The target was a bacterial RNA pyrophosphohydrolase, with this sequence: MQMVDIIDKNGYRANVGIVLMNQQKELFFAKRRYQSGWQFPQGGIHLGETPENAMYRELLEETGLTENDIELLSESNNWYQYKIPKKHLRKLKKGKPFVIGQKQKWFLLKLTGVDKAISLTSSSKSQEFDSWKWIDPTLPAKQVIRFKQHVYEQVLSEFDTFFNQ

The starting design was an 83-residue minibinder: MKLKVEVEFYYGGKIVTQTYEIDIDELIEIFDEELKRAIKEGDEKAREEIEEEVFSAFDDMGIDSKQIQKIIKILFKVAEEKQ

Co-folded model of the target and the binder:
């Protein structure tokens, strides 16, 4: 089976994102290795995967959690899109950027176990994150890299009722 | 300096190989003022902004994280040599 990302006819790379909530309605937020940026877990959908299958694979790879550690609360109704800043696309391939952005399905999960089930080093793949924290739902959209901000705002708005109950 | 990075995608019903050509001198032009602050003034915030933006954009393009780290190291090395 080939682990190959999917690009749609419009140049968007198919992707999933994970909003992981604890019992206190705080969200898992993690720092990528070797840089200062914080984000939610996300990753490409491979050929032959459903969005949900890709989500569980990314959950395991990035946090060490399995389906038995969480409750799936919601899947976003829409694909949320954003474009990669054009200045980066122009420098990489003149005239015809192949990948212009990402389109993402988002999943809201609730951790049903304890925090110690979370492991950033349990995957056989290269470690993606080197730190994580629980963060208030109002903060991630203000802290993520600017070109992802609109998608974070939309996703957190769609899931808002889960955070305010 | 130009670096070549190959990525495979499923597109149009088949697996295609995309070759990205990353021009370090053009990246230096994009980040000119931020690089000057990071290198000449030791501005840690400016360095972090460059690293985060480059990493996030190239990751979204499907480039492997180890290759992105290598590109970032080369970017700063070349930029420092020009200062």
């Amino acid at each position: 089976m080939q682990m190959v990302d999917i690009i749609d006819k419009n140049g968007y790379r198919a992707n999933v994102g994970i909003v992981l909530m604890n019992q206190q309605k705080e969200l898992f937020f993690a720092k990528r290795r070797y840089q200062s940026g914080w984000q939610f877990p996300q990753g490409g959908i491979h050929l032959g995967e459903t969005p949900e299958n890709a989500m569980y694979r990314e959950l395991l790879e990035e946090t060490g959690l399995t389906e038995n550690d969480i409750e799936l609360l919601s899947e976003s109704n829409n694909w949320y899109q954003y474009k990669i800043p054009k200045k980066h696309l122009r420098k990489l391939k003149k005239g015809k950027p192949f990948v212009i952005g990402q389109k993402q399905k988002w999943f809201l999960l609730k951790l049903t176990g304890v925090d110690k089930a979370i492991s950033l080093t349990s995957s056989s793949k290269s470690q993606e994150f080197d730190s994580w924290k629980w963060i208030d739902p109002t903060l991630p959209a203000k802290q993520v890299i600017r070109f992802k901000q609109h998608v974070y705002e939309q996703v957190l708005s769609e899931f808002d009722t889960f955070f305010n109950q | 300096m130009k670096l070549k990075v190959e990525v495979e995608f499923y597109y149009g019903g088949k697996i295609v190989t995309q070759t990205y050509e990353i021009d370090i001198d053009e990246l230096i032009e994009i980040f000119d003022e931020e690089l000057k602050r990071a290198i000449k003034e030791g501005d840690e915030k400016a360095r972090e902004e460059i690293e985060e933006e480059v990493f996030s954009a190239f990751d979204d393009m499907g480039i492997d994280s180890k290759q992105i780290q290598k590109i970032i190291k080369i970017l700063f090395k070349v930029a420092e040599e020009k200062q």

The binder met the target in three areas. Its first strand paired with the target's backbone at Asp5 and Ile7. Its first and third helices met a short target helix carrying Lys87 and His88. The third helix also ran past the target's Arg32, Gln35, Ile145 and Phe147, placing the binder's Asp60 among the target's Arg13, Tyr82, Gln102 and Lys148.

All structures and binding outcomes here were computed, and none came from an assay. Each design was made from, and compared with, the best so far, called the incumbent.

## Design 1: E53P

The binder's Glu53, in helix 3, formed a salt bridge with the target's Lys87 and lay against its His88, with a hydrogen bond to the ring. With E53P in place, the target was predicted to be engaged far worse than by the incumbent, the starting design.

Proline only grazed the target's Ile145, and the binder's Ile30, Phe31 and Glu52 also lost contacts. Losing the carboxylate probably loosened the hold on the target helix, and proline may also have distorted the binder's own helix.

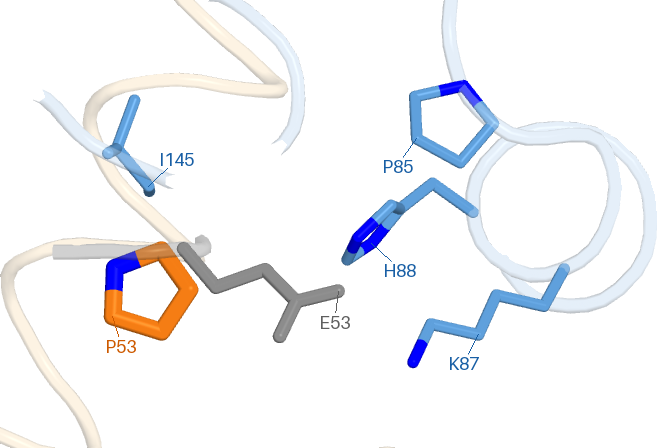
E53P near the target's Lys87, His88 and Ile145, with the old side chain gray, the new one orange and target residues blue. Throughout, dashed lines are the polar contacts of just the one model drawn; the discussion ignores those that don't recur across predictions.

## Design 2: E53A

The same glutamate, partner to the target's Lys87 and His88, became alanine. Introduced into the starting binder, E53A was a large setback for predicted binding.

No reliable pose emerged, so new contacts could not be read. Alanine suits helices, which suggested that the missing glutamate side chain was enough to explain both losses, whatever proline did to the backbone.

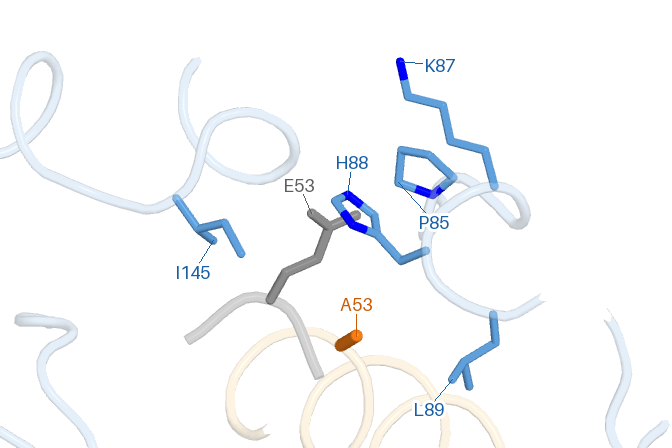
E53A beside the target's Pro85, Lys87 and His88.

## Design 3: E53A and K66R

Here the loss of Glu53's links to the target's Lys87 and His88 was paired with a mutation at the binder's Lys66, which brushed the target's Ser126 from helix 4. The predicted affinity conferred by E53A and K66R trailed far behind the incumbent's.

Again the pose was uncertain. E53A alone had done similar harm, so K66R offered no evident rescue, and its own effect remained unknown.

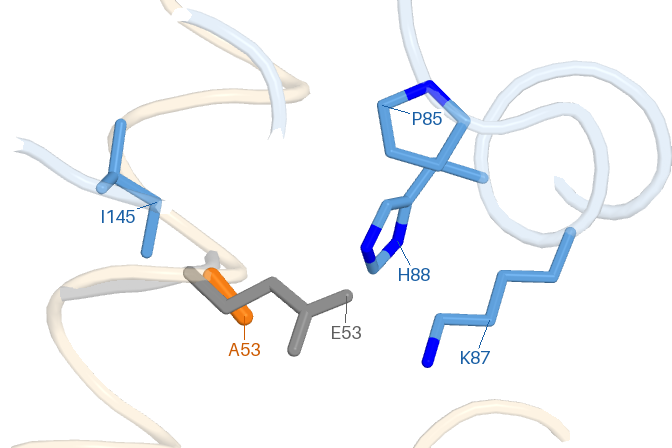
E53A near the target's Lys87 and His88, with the variant overlaid on the earlier design's pose.

## Design 4: F58Y

The binder's Phe58, in helix 3, made only glancing contact with the target's His88. With F58Y in place, the target was predicted to be engaged better, and this design became the incumbent.

Tyrosine rested against His88. Nearby, the binder's Asp59 settled against the target's Arg32, and its Asp60 gained a hydrogen bond to the target's Gln42. The added hydroxyl showed no hydrogen bond to the target, so the benefit may have come from a closer seating of the helix.

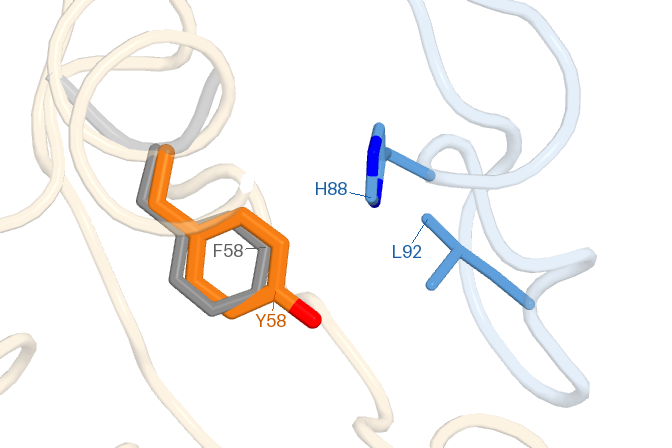
F58Y with the target's His88 and Leu92.

## Design 5: I15R

The binder's Ile15, in strand 2, lightly touched the target's Val4. I15R was a large setback for predicted binding and was dropped.

Arginine only skimmed the target's Gln2. The binder's Met61 gained contact with the target's His88 and Leu92, while its Asp60 lost the bond to Gln42. These shifts hardly explained so large a loss. Possibly the branched isoleucine, which favors strands, had supported the sheet that paired with the target.

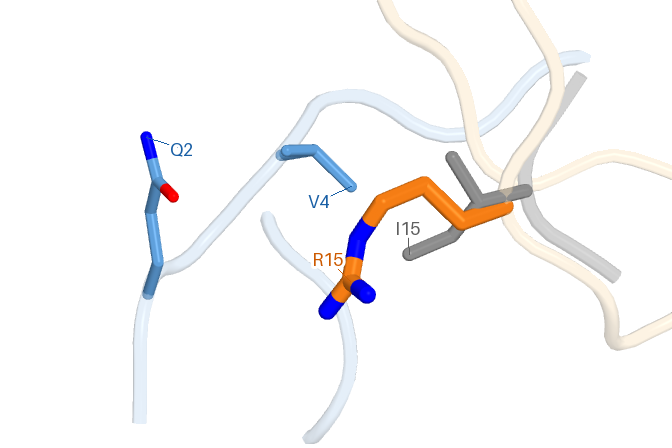
I15R near the target's Gln2 and Val4.

## Design 6: F31Y

The binder's Phe31, in helix 1, leaned on the target's His88. The predicted affinity conferred by F31Y roughly equaled the incumbent's, so phenylalanine stayed.

Tyrosine kept the contact and added a hydrogen bond to His88, but the binder's Glu53 lost its own bond to that histidine. One partner appeared to have replaced another for no net gain.

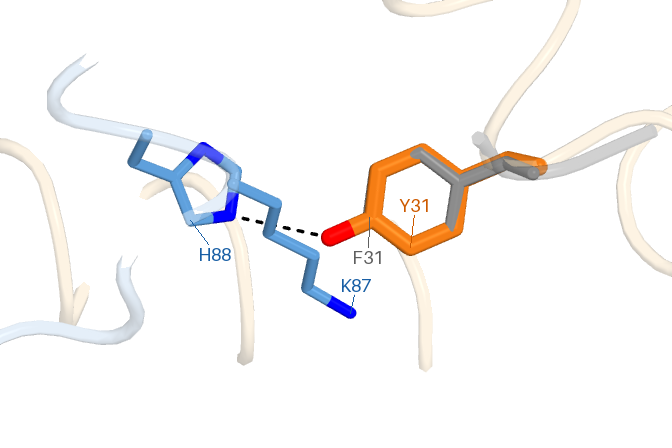
F31Y beside the target's Lys87 and His88.

## Design 7: A57V

The binder's Ala57, in helix 3, also sat against the target's His88. With A57V in place, the target was predicted to be engaged better, and the new incumbent carried both F58Y and A57V.

Valine touched the target's Phe147 as well as His88, probably filling space that alanine had left between the two rings. The binder's Ile30 gained contact with His88, and its Glu53 with the target's Ile145. The contacts from Tyr58 to His88 and from Asp60 to Gln42 disappeared, so neither seemed indispensable.

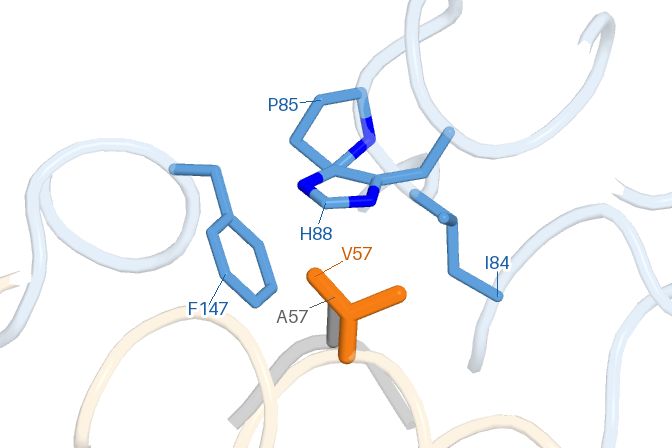
A57V among the target's Ile84, Pro85, His88 and Phe147.

## Design 8: S56Q and D59H

In helix 3, the binder's Ser56 lay against the target's Ile145 and Phe147. Its Asp59 made a backbone hydrogen bond to the target's Arg13 and a salt bridge with Arg32, but sat near the target's like-charged Glu128. Together, S56Q and D59H were an improvement for predicted binding, and both joined the incumbent.

The longer Gln56 kept serine's contacts and reached the target's Gln35 and Lys148 with hydrogen bonds. His59 gave up the salt bridge but still met Arg13 and Arg32. The binder's Ser65 now bonded to Glu128, its Val57 touched the target's Pro85, and its Asp60 regained Gln42. New hydrogen bonds and relief of charge repulsion were both plausible causes, and neither mutation was tried alone.

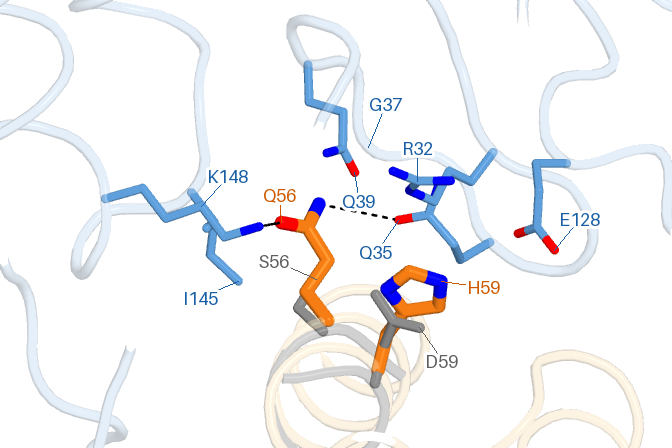
S56Q and D59H with the target's Arg32, Gln35, Glu128, Ile145 and Lys148.

## Design 9: G62N

The binder's Gly62, in the loop after helix 3, grazed the target's Arg13. The predicted affinity conferred by G62N trailed the incumbent's, so glycine was retained.

Asparagine pressed against the target's Asp5, which the binder's Phe9 no longer touched. The binder's Val57 gained the target's Ile84, but its Phe55 lost Tyr34 and its Asp60 lost Gln42. A side chain here may have crowded the interface or altered the turn.

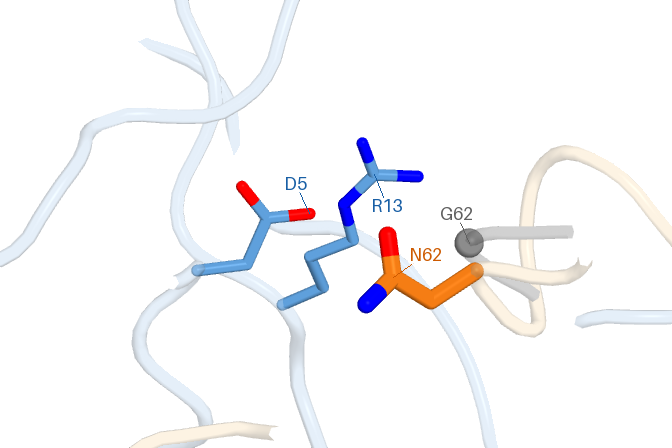
G62N near the target's Asp5 and Arg13.

## Design 10: Y11L

The binder's Tyr11, in strand 1, covered the target's Ile7 and Asp8. With Y11L in place, the target was predicted to be engaged about as well as by the incumbent, which stood.

Leucine kept only the Ile7 contact, suggesting that nonpolar cover there was sufficient.

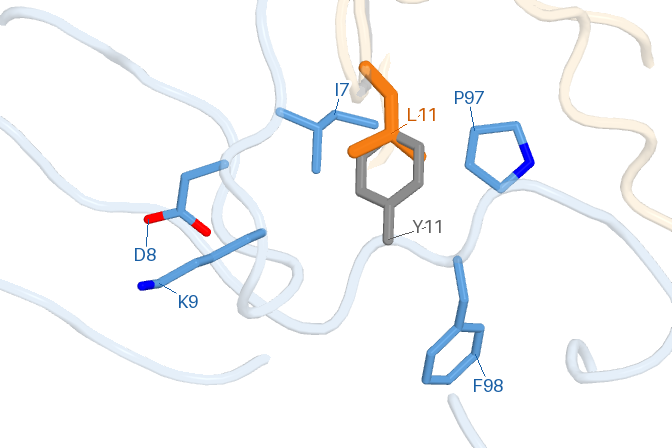
Y11L beside the target's Ile7, Asp8 and Lys9.

## Design 11: E21D

The binder's Glu21, in strand 2, lay at the fringe of the target's Lys91, Leu92 and Lys93. E21D was a neutral change for predicted binding and was not kept.

Aspartate rested against Lys93. Its charge was unchanged, and side-chain length seemed to matter little beside this lysine-rich loop.

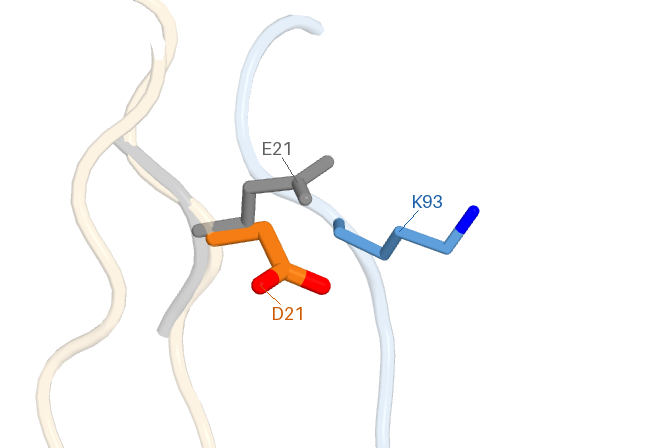
E21D with the target's Lys93.

## Design 12: F9V

The binder's Phe9, in strand 1, contacted the target's Asp5, Ile7 and Val99. The predicted affinity conferred by F9V about matched that of the incumbent, which remained in place.

Valine touched the target's Ile7 and Pro97. The binder's Ile15 gained contact with the target's Gln2, while its His59 lost the backbone bond to Arg13. A smaller, strand-favoring hydrophobic residue apparently served as well as the ring.

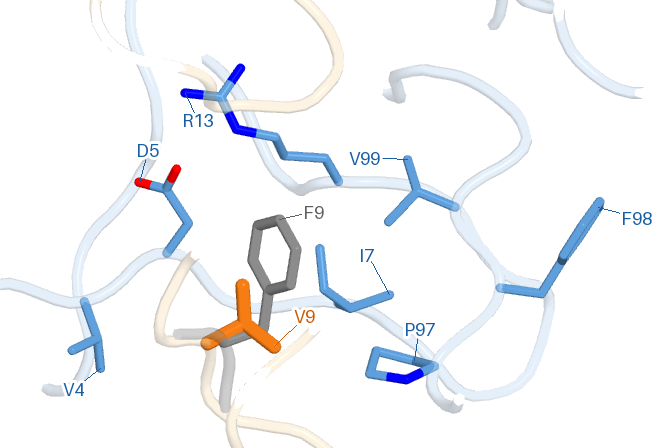
F9V among the target's Asp5, Ile7, Pro97 and Val99.

## Design 13: T19F

The binder's Thr19, in strand 2, just reached the target's Lys93. With T19F in place, the target was predicted to be engaged about equally well, and threonine stayed.

Phenylalanine only brushed the target's Lys94 and Gly95, although the binder's Tyr11 gained contact with the target's Phe98. The new ring seemed to find no pocket to fill.

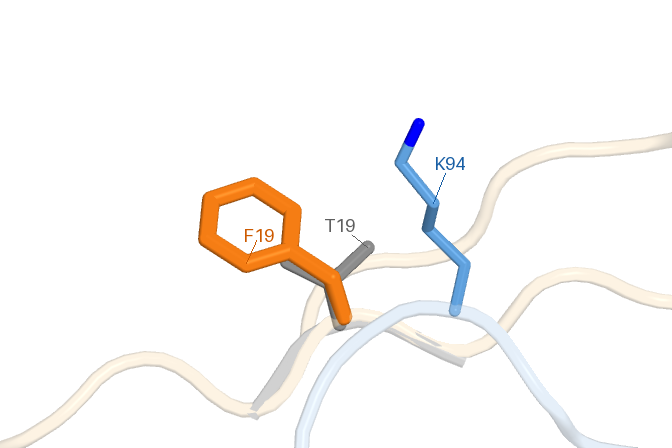
T19F near the target's Lys94.

## Design 14: F55Q and Q69Y

The binder's Phe55, in helix 3, lay across the target's Arg32, Tyr34 and Gln35, and its Gln69, in helix 4, also touched Tyr34. Together, F55Q and Q69Y were a setback for predicted binding, and neither was kept.

Gln55 retained Arg32 and Gln35 but lost Tyr34, which Tyr69 still contacted. Removing a broad aromatic face from this loop was a plausible cause, though the bulkier residue at 69 could not be ruled out.

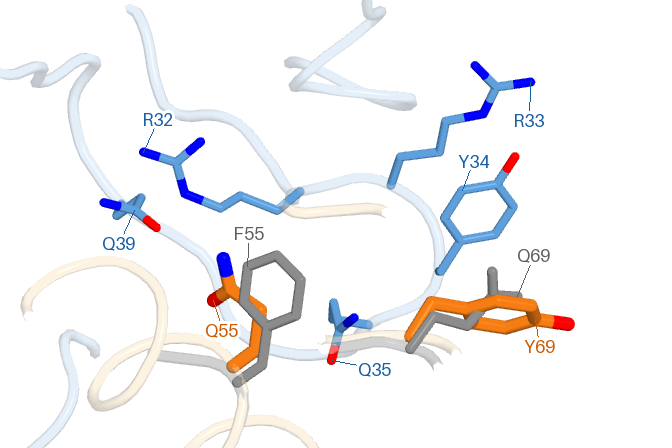
F55Q and Q69Y beside the target's Arg32, Tyr34 and Gln35.

## Design 15: E48D

The binder's Glu48, early in helix 3, touched the target's Ser36. The predicted affinity conferred by E48D was about equal to the incumbent's, and glutamate remained.

Aspartate preserved both the contact and the charge, so the extra reach was probably unnecessary.

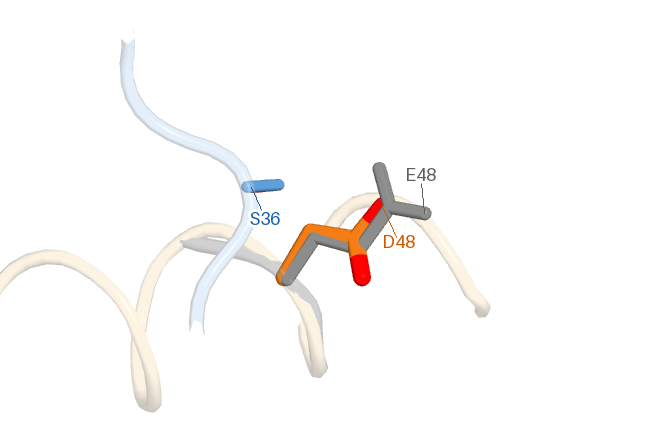
E48D with the target's Ser36.

## Design 16: E26Q

The binder's Glu26, in helix 1, had begun with a salt bridge to the target's Lys91 but had no stable contact in the incumbent. With E26Q in place, the target was predicted to be engaged about as well as before, and the mutation was set aside.

Glutamine lay against Lys91, and the binder's Glu21 gained a salt bridge with the target's Lys94. Such exposed pairings probably contributed little, since water competes for them.

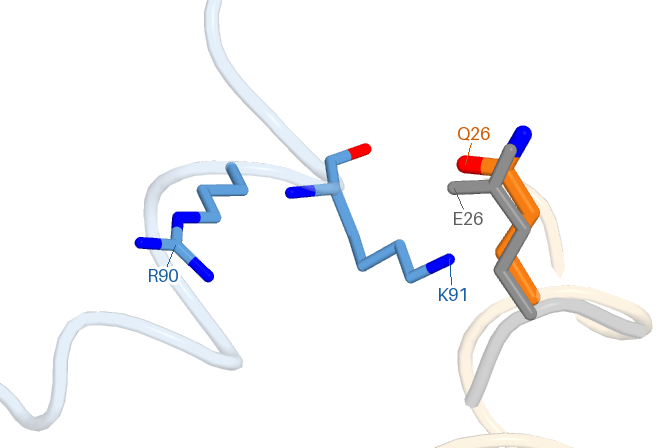
E26Q near the target's Arg90 and Lys91.

## Design 17: E21Q and Q69A

The binder's Glu21 skirted the target's Lys91, Leu92 and Lys93, while its Gln69 rested on the target's Tyr34. The combination of E21Q and Q69A was neutral for predicted binding and was not adopted.

Gln21 touched the target's Lys94, and Ala69 still met Tyr34. The binder's Tyr11 gained the target's Phe98, and its Gln56 bonded to the target's Gln39. Unless opposing effects canceled, neither the charge at 21 nor the long side chain at 69 was needed.

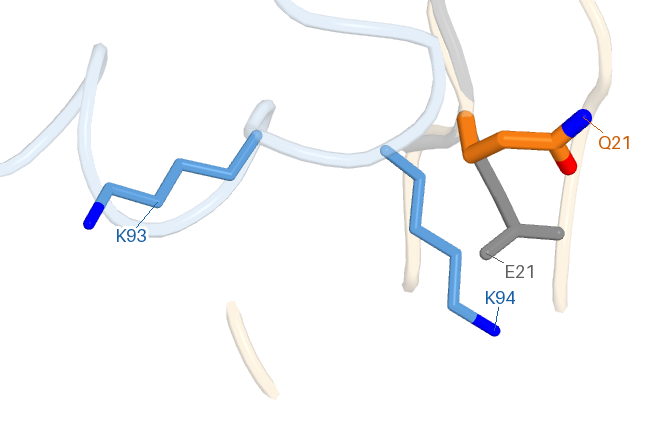
E21Q beside the target's Lys93 and Lys94.

## The resulting binder

The best overall was design 8, carrying S56Q, A57V, F58Y and D59H: MKLKVEVEFYYGGKIVTQTYEIDIDELIEIFDEELKRAIKEGDEKAREEIEEEVFQVYHDMGIDSKQIQKIIKILFKVAEEKQ

Its predicted binding was far better than that of the starting design, and its interface was modelled with confidence.

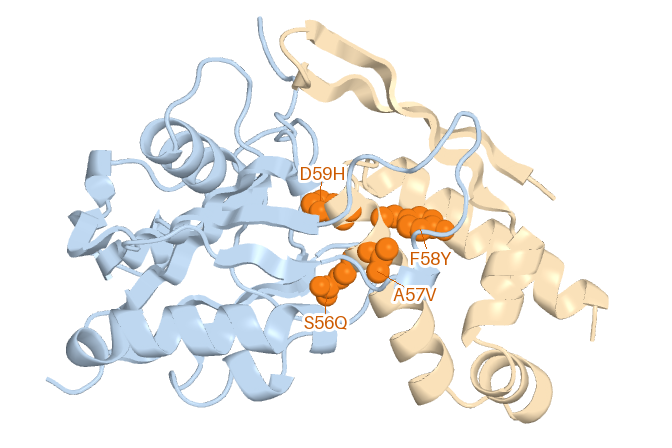
The whole final complex, with the target pale blue, the binder pale orange and the side chains that differ from the start as orange spheres.

The predictions favored a binder anchored through helix 3. They called for glutamate at binder position 53, facing the target's Lys87 and His88, a compact hydrophobic residue at 57 between the target's His88 and Phe147, and tyrosine over phenylalanine at 58. As a pair, they favored glutamine at 56, reaching the target's Gln35 and Lys148, and histidine at 59, between its Arg32 and Glu128. The binder's Asp60 held a polar network with the target's Arg13, Gln42, Tyr82, Gln102 and Lys148, and its Tyr10 paired with the target's backbone, though neither was tested by mutation.

Smaller hydrophobic residues were tolerated at binder positions 9 and 11, as was tyrosine at 31, while the changes at 19, 21, 26 and 48 made little predicted difference. The predictions argued against removing the binder's Glu53, putting arginine at 15 or asparagine at 62 and, less certainly, giving up the aromatic ring at 55.